Designing a nanobody against a Paenibacillus elgii phosphopantetheine attachment protein

This site on the phosphopantetheine attachment protein of Paenibacillus elgii mixes exposed hydrophobic side chains with serines, acidic residues and loop backbone. A binder has to cover the greasy surface without stranding the polar groups beside it. All structures and binding outcomes here were computed, and none was measured.

Target sequence: MLEERKDIRDSVLQILKEIISVDDAINRDDFLGEHGLDSIKAVSLIVSLEEHFDITFDDGELLFENFSSINNIQEMINKKFEDKSF

Starting nanobody: QVQLQESGGGLVQAGGSLRLSCAASGRLASNFIMGWFRQAPGKEREFVAAVIMADGSTYYADSVKGRFTISRDNAKNTVFLQMNSLKPEDTAVYYCAGWSFELIGGEPWIRLYWGKGTQVTVSS

The two are predicted to dock like this:
């Protein structure tokens, strides 16, 4: 579980680097809107996360705040994986 | 609810051109954005281009800049993707996407809609 969560975080950061201007120094709680995550890039981020992790976010999960920091994104993905494991 | 309908896909030789269309039906938010994603065989779906319907501002992925042009007919809620100088690497299913942000209780929620996709095949 811890190794899987580290791998998730590393993957989220790599996806973010392709979409906005961030590097390895970004804090996990930093607001990504101040790093260039806008309404266009938010959808690109959602799509990249769904494709990479083979998950689908429900309409009830598409609150912008859920995608506004690395920690919030990781929590969303962890929750989706826990739901898959029933 | 919003429905999106793509058209214009097909087979074309490398160096050729295609024009995709996507029409939105239903009530669109004033801040509605329309655009295109694509998914090549064995690859993840990736952003191609988008336009803000109200003001016509456009956005492109680096891989298509200078070759693809997105445009809109705001009166018909329709976007077009003009694809020039096509390469075999452009072969993919192209999906129309539309989205907006909706404030519910002061919180911004993303409303995202997808078309069924249209195949573009670029032969060498």
């Amino acid at each position: 579980m811890l190794e899987e969560r580290k791998d998730i975080r590393d993957s989220v950061l790599q996806i973010l680097k392709e979409i906005i201007s961030v590097d390895d120094a970004i804090n996990r709680d930093d607001f990504l809107g101040e790093h260039g995550l806008d309404s266009i890039k938010a959808v690109s981020l959602i799509v990249s996360l769904e494709e990479h992790f083979d998950i689908t976010f429900d309409d009830g999960e598409l609150l912008f705040e859920n995608f506004s920091s690395i920690n919030n994104i990781q929590e969303m993905i962890n929750k989706k994986f826990e739901d898959k494991s029933f | 609810q919003v429905q999106l309908q793509e058209s214009g896909g097909g087979l074309v030789q490398a160096g050729g051109s295609l024009r995709l269309s996507c029409a939105a039906s239903g009530r669109l938010a004033s801040n509605f954005i329309m655009g295109w994603f694509r998914q090549a065989p064995g690859k993840e779906r990736e952003f191609v281009a988008a336009v803000i319907m109200a003001d016509g501002s456009t956005y492109y992925a680096d891989s298509v800049k200078g070759r693809f042009t997105i445009s809109r007919d705001n009166a018909k809620n329709t976007v077009f993707l003009q694809m020039n100088s096509l390469k075999p690497e452009d072969t993919a299913v192209y999906y129309c996407a539309g989205w907006s942000f909706e404030l519910i209780g002061g919180e911004p929620w993303i409303r995202l809609y997808w078309g069924k996709g249209t195949q573009v095949t670029v032969s060498s």

Numbering is sequential along each chain, with no antibody scheme. Initially, the nanobody's framework covered target Ile40, Val43 and Val47, while its CDR3 loop made backbone hydrogen bonds with target Leu62 and Phe64. Each step made substitutions in the parent sequence, the best nanobody so far, and was compared with it.

Step 1 combined Trp109Gln and Ile110Tyr. The tryptophan had covered target Gly60, Leu62 and Leu63, and the isoleucine's backbone had bonded to Leu62. The modelled interaction became much weaker. Tyr110 kept that bond and touched more of the target, but Gln109 reached only target Leu63. Lost aromatic cover, crowding by tyrosine, or both may have been responsible.

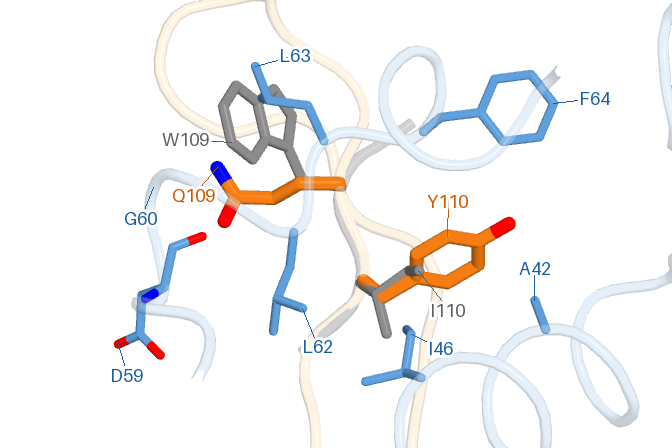
Trp109Gln and Ile110Tyr near target Gly60, Leu62 and Leu63, with old side chains gray, new ones orange and target residues blue. Only one of the repeated predictions is pictured each time, with dashes for its possible hydrogen bonds; the text goes by what most predictions agree on, which may be fewer bonds.

Step 2 paired Glu107Gln with Pro108Leu. The glutamate had touched target Leu63 near Glu65, and the proline had met target Phe64 through side chain and backbone. The modelled interaction grew stronger, and this became the parent sequence. Both new residues kept those contacts. Removing repulsion between the glutamates plausibly helped, although neither substitution was tested alone.

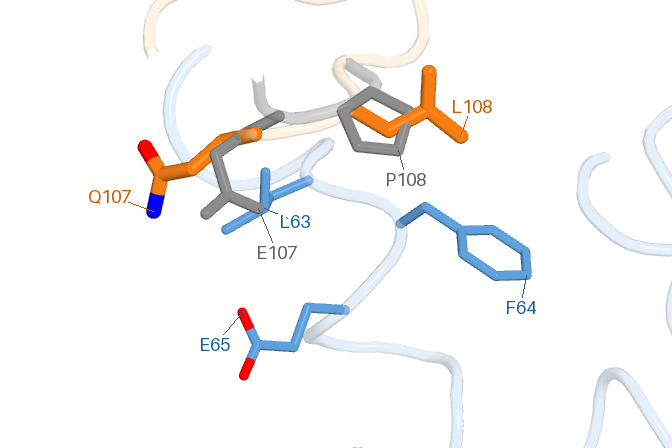
Glu107Gln and Pro108Leu beside target Leu63, Phe64 and Glu65.

In step 3, Tyr59Phe changed a CDR2 residue touching target Ile40, and Ile110Arg changed one resting against target Leu62 and Phe64. Predicted binding was far weaker. No reliable pose emerged, so contacts could not explain the result, though burying a charge among hydrophobic residues would probably be costly.

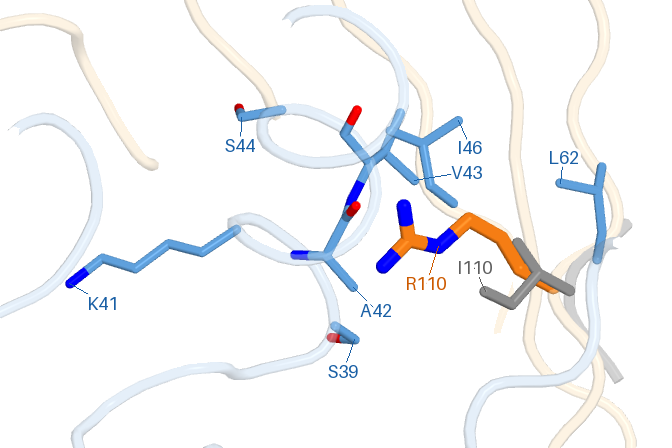
Ile110Arg laid onto the earlier design's pose, near target Ala42, Val43, Ile46 and Leu62.

Step 4 introduced Ile110Trp alone, at the same contact with target Leu62 and Phe64. The modelled interaction weakened sharply. The indole also reached target Ser39, Ala42 and Ile46, but binder Trp99 lost its hydrogen bond to the Ser39 backbone, suggesting that the added bulk disturbed its neighbours.

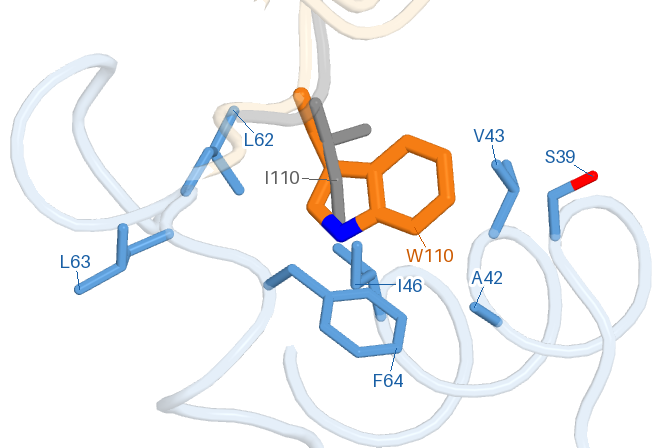
Ile110Trp among target Ser39, Ala42, Ile46, Leu62 and Phe64.

Step 5, Phe101Tyr, added a hydroxyl to a CDR3 ring touching target Ser39 and Phe64. The modelled interaction strengthened, and the substitution was carried forward. Tyr101 gave up target Phe64 but stayed against Ser39 and hydrogen-bonded to its backbone, the likely source of the gain. Binder Ala50 also met target Ile40.

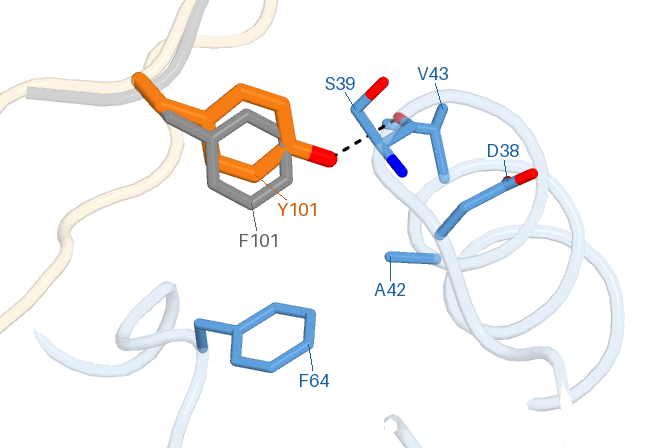
Phe101Tyr near target Asp38, Ser39 and Phe64.

Step 6 joined Ile33Asn, at a CDR1 contact with target Ile40, to Leu108Phe, at the contact with target Phe64. The result was a much weaker modelled interaction. Asn33 found no stable partner, Phe108 kept only its backbone bond, and binder Trp99 lost its bond to target Ser39. Either loss of hydrophobic contact could have contributed.

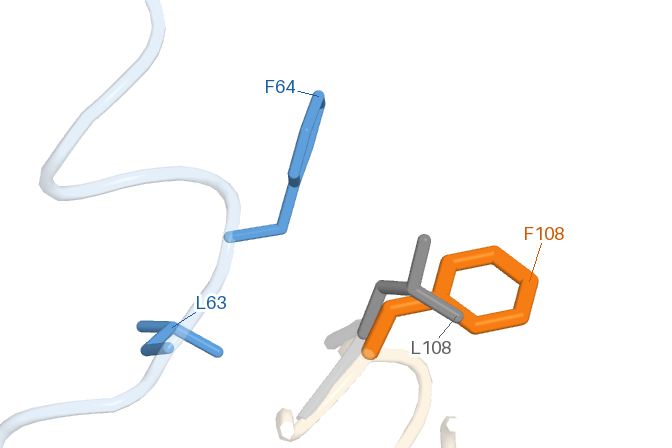
Leu108Phe beside target Leu63 and Phe64.

Leu108Val, in step 7, shortened the side chain lying against target Phe64. Predicted binding was essentially unchanged, and the parent sequence stayed. Valine preserved both the contact and the backbone bond, so leucine's extra length seemed dispensable.

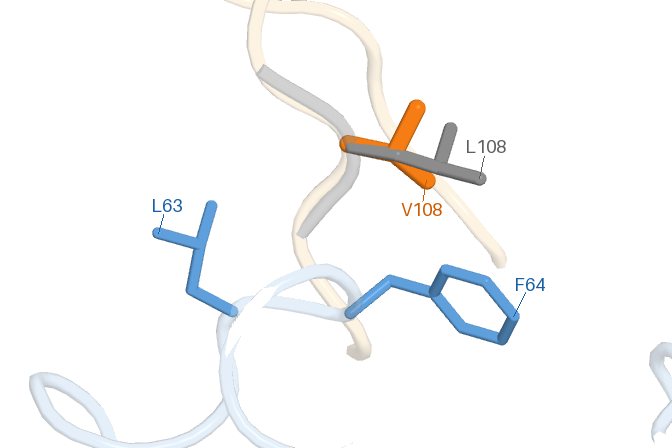
Leu108Val beside target Leu63 and Phe64.

Step 8 made Gln107Trp and Leu108Lys, where the old residues had touched target Leu63 and Phe64 respectively. The modelled interaction got weaker. Both contacts survived and Trp107 added target Glu65, while binder Ala50 left target Ile40. These small shifts offered no clear explanation.

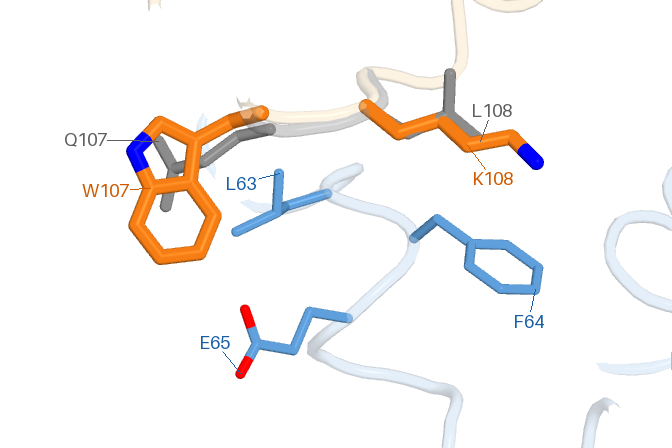
Gln107Trp and Leu108Lys near target Leu63, Phe64 and Glu65.

Step 9 combined Tyr101Ser and Leu108Arg, replacing the partners of target Ser39 and Phe64. The modelled interaction weakened greatly. Arg108 retained leucine's contacts, but Ser101 made no lasting contact, and binder Ile110 lost its side-chain contact with target Leu62. Serine was probably too short, though arginine may have shared the cost.

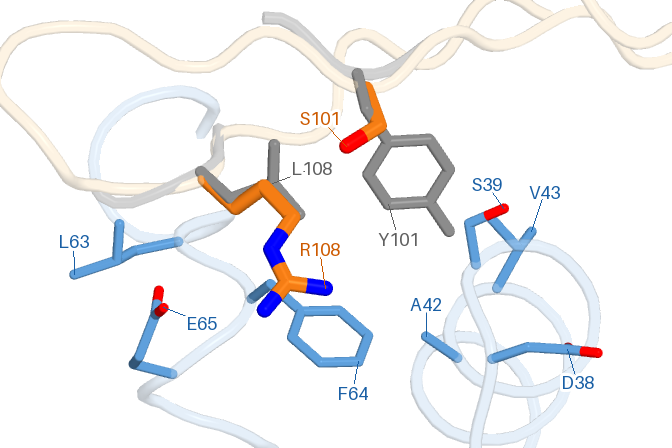
Tyr101Ser and Leu108Arg near target Ser39, Leu63 and Phe64.

In step 10, Tyr101Asn exchanged the ring bonded to target Ser39 for a small amide. Predicted binding weakened. Asn101 only grazed that serine, suggesting that a polar group needed sufficient reach to be useful here.

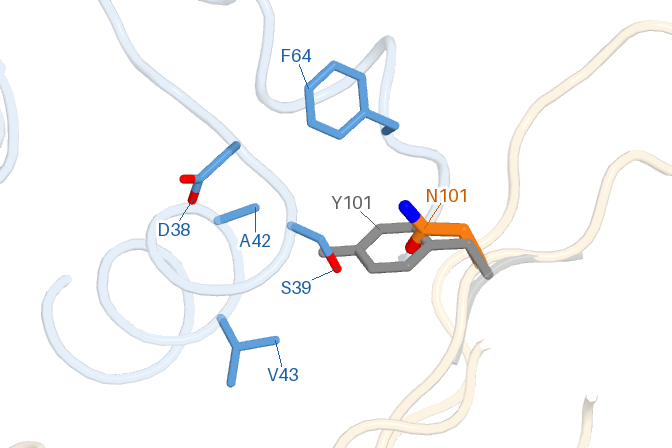
Tyr101Asn near target Asp38, Ser39 and Ala42.

Step 11, Ile110Leu, moved the branch point of the side chain touching target Leu62 and Phe64. The modelled interaction came out weaker. Leucine kept its hold on target Leu62 but traded Phe64 for Val43. Since the two residues are isomers, shape apparently mattered as well as hydrophobicity.

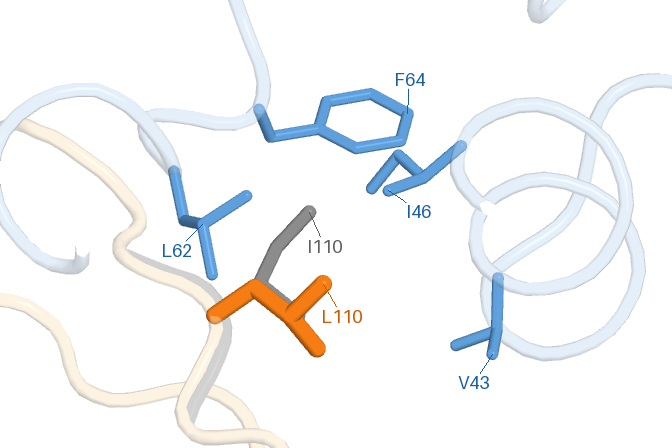
Ile110Leu among target Val43, Ile46, Leu62 and Phe64.

Step 12 brought Ile33Leu and Tyr101His to the contacts with target Ile40 and Ser39. Predicted binding became much weaker. Both new residues kept their partners, and His101 hydrogen-bonded to the serine, but the framework lost some contact with target Val47, Glu51 and His52. The nanobody may have shifted, through either substitution.

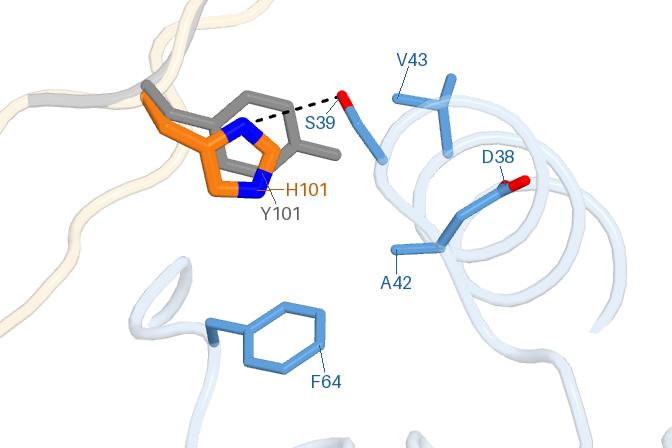
Tyr101His near target Ser39, Ala42 and Phe64.

Step 13 tried Ile110Phe, replacing the aliphatic contact with target Leu62 and Phe64. A far weaker modelled interaction followed. Phenylalanine kept both partners and the backbone bond, and added target Ala42. As with tryptophan, the ring was probably too bulky for the space.

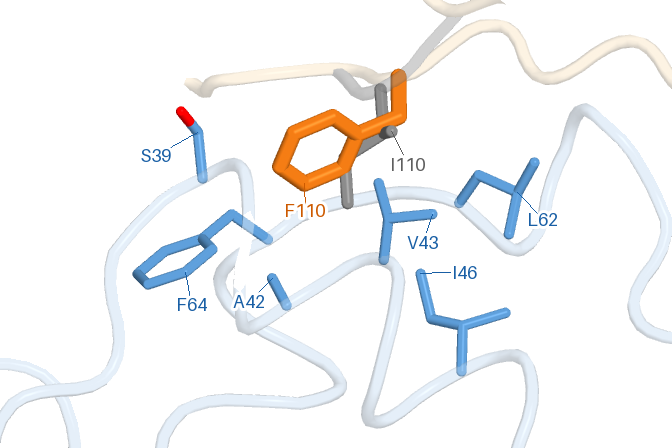
Ile110Phe among target Ala42, Leu62 and Phe64.

Step 14 coupled Ser57Thr, at a CDR2 position without a stable target contact, with Tyr101Phe, at the hydrogen bond to target Ser39. The modelled interaction weakened. Thr57 remained unengaged, while Phe101 regained target Phe64 but lost the bond. This mirrored step 5 and again pointed to the hydroxyl.

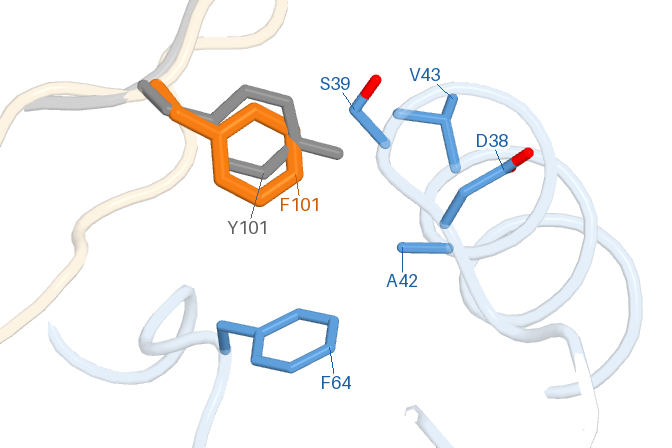
Tyr101Phe near target Ser39 and Phe64.

Step 15, Tyr59Gly, removed a CDR2 ring that had leaned on target Ile40. The modelled interaction became stronger, and glycine entered the parent sequence. Gly59 scarcely reached the target, but binder Ile52 now met target Ile40 and binder Phe47 gained target Ser44. Removing the ring may have let these neighbours settle closer, outweighing the loss of binder Gln39's hydrogen bond to target Glu51 and binder Glu44's contact with target His52.

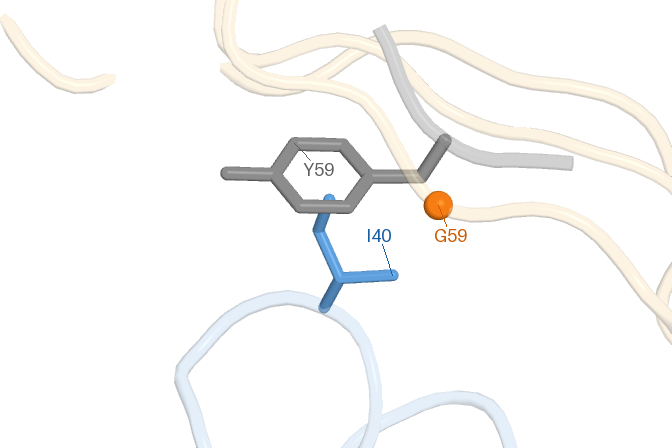
Tyr59Gly beside target Ile40.

Step 16 made Tyr101Asp and Gln107Ile, at the contacts with target Ser39 and Leu63. Predicted binding fell steeply. Ile107 kept its partner, whereas Asp101 hydrogen-bonded to the serine without covering it, and binder Ile33, Phe47 and Ala50 each lost a contact. A partly buried carboxylate on an acidic target was a plausible cause, though its effect was not isolated.

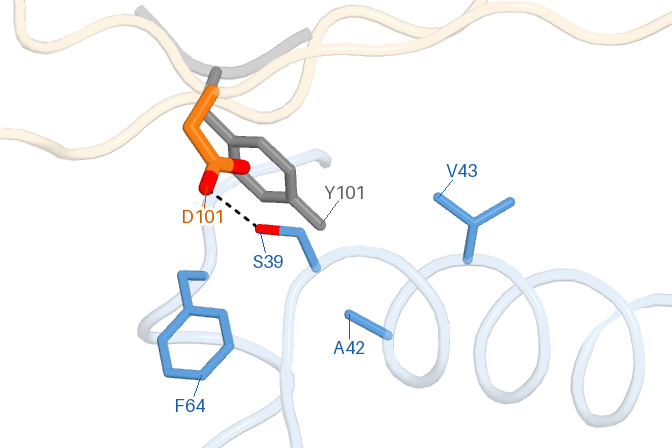
Tyr101Asp near target Ser39, Ala42, Val43 and Phe64.

In step 17, Leu108Met replaced the branched side chain against target Phe64 with a flexible one. The modelled interaction held about level, and leucine was retained. Methionine made the same contact and backbone bond, consistent with a position tolerant of several nonaromatic hydrophobic residues.

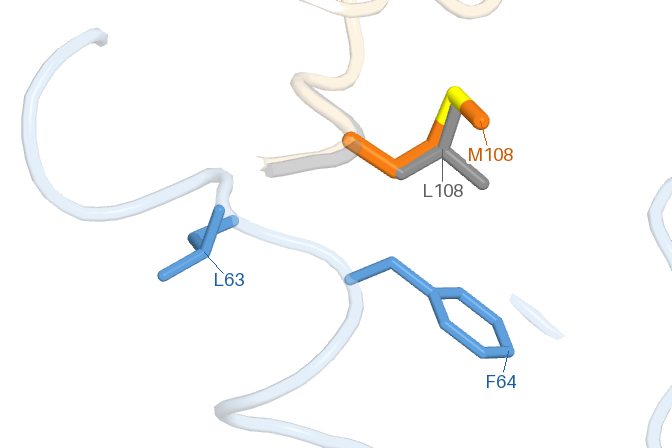
Leu108Met beside target Leu63 and Phe64.

The best design came from step 15 and carried Tyr59Gly, Phe101Tyr, Glu107Gln and Pro108Leu. Its modelled interaction was far stronger than the starting nanobody's, and its interface was predicted with confidence.

Final nanobody: QVQLQESGGGLVQAGGSLRLSCAASGRLASNFIMGWFRQAPGKEREFVAAVIMADGSTGYADSVKGRFTISRDNAKNTVFLQMNSLKPEDTAVYYCAGWSYELIGGQLWIRLYWGKGTQVTVSS

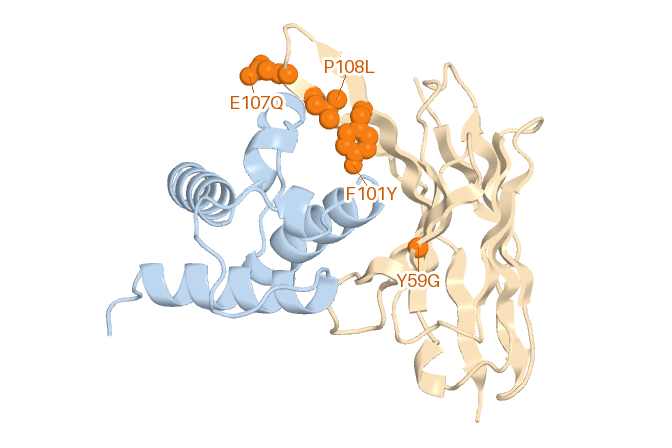
The final complex, with the target pale blue, the binder pale orange and side chains that differ from the start as orange spheres.

Overall, the predictions favored hydrophobic cover for target Ile40, Val43 and Val47, supplied by binder Ile33, Phe37, Phe47, Ala50, Ile52, Trp99, Leu112 and Trp114, with Arg45 meeting target Glu51. Binder positions 108 and 110 made backbone bonds to target Phe64 and Leu62, with Trp109 spread over the target between them. The preferred binder residues were isoleucine at 110, tyrosine at 101 to cover and bond to target Ser39, and glycine over tyrosine at 59. Neutral glutamine at 107 did well alongside leucine, valine or methionine at 108. The predictions disfavored aromatic residues and even leucine at 110, and shorter polar residues at 101. Designs that replaced Ile33 or Trp109, or introduced a charge at 101, 108 or 110, also fared worse, although each carried a second substitution.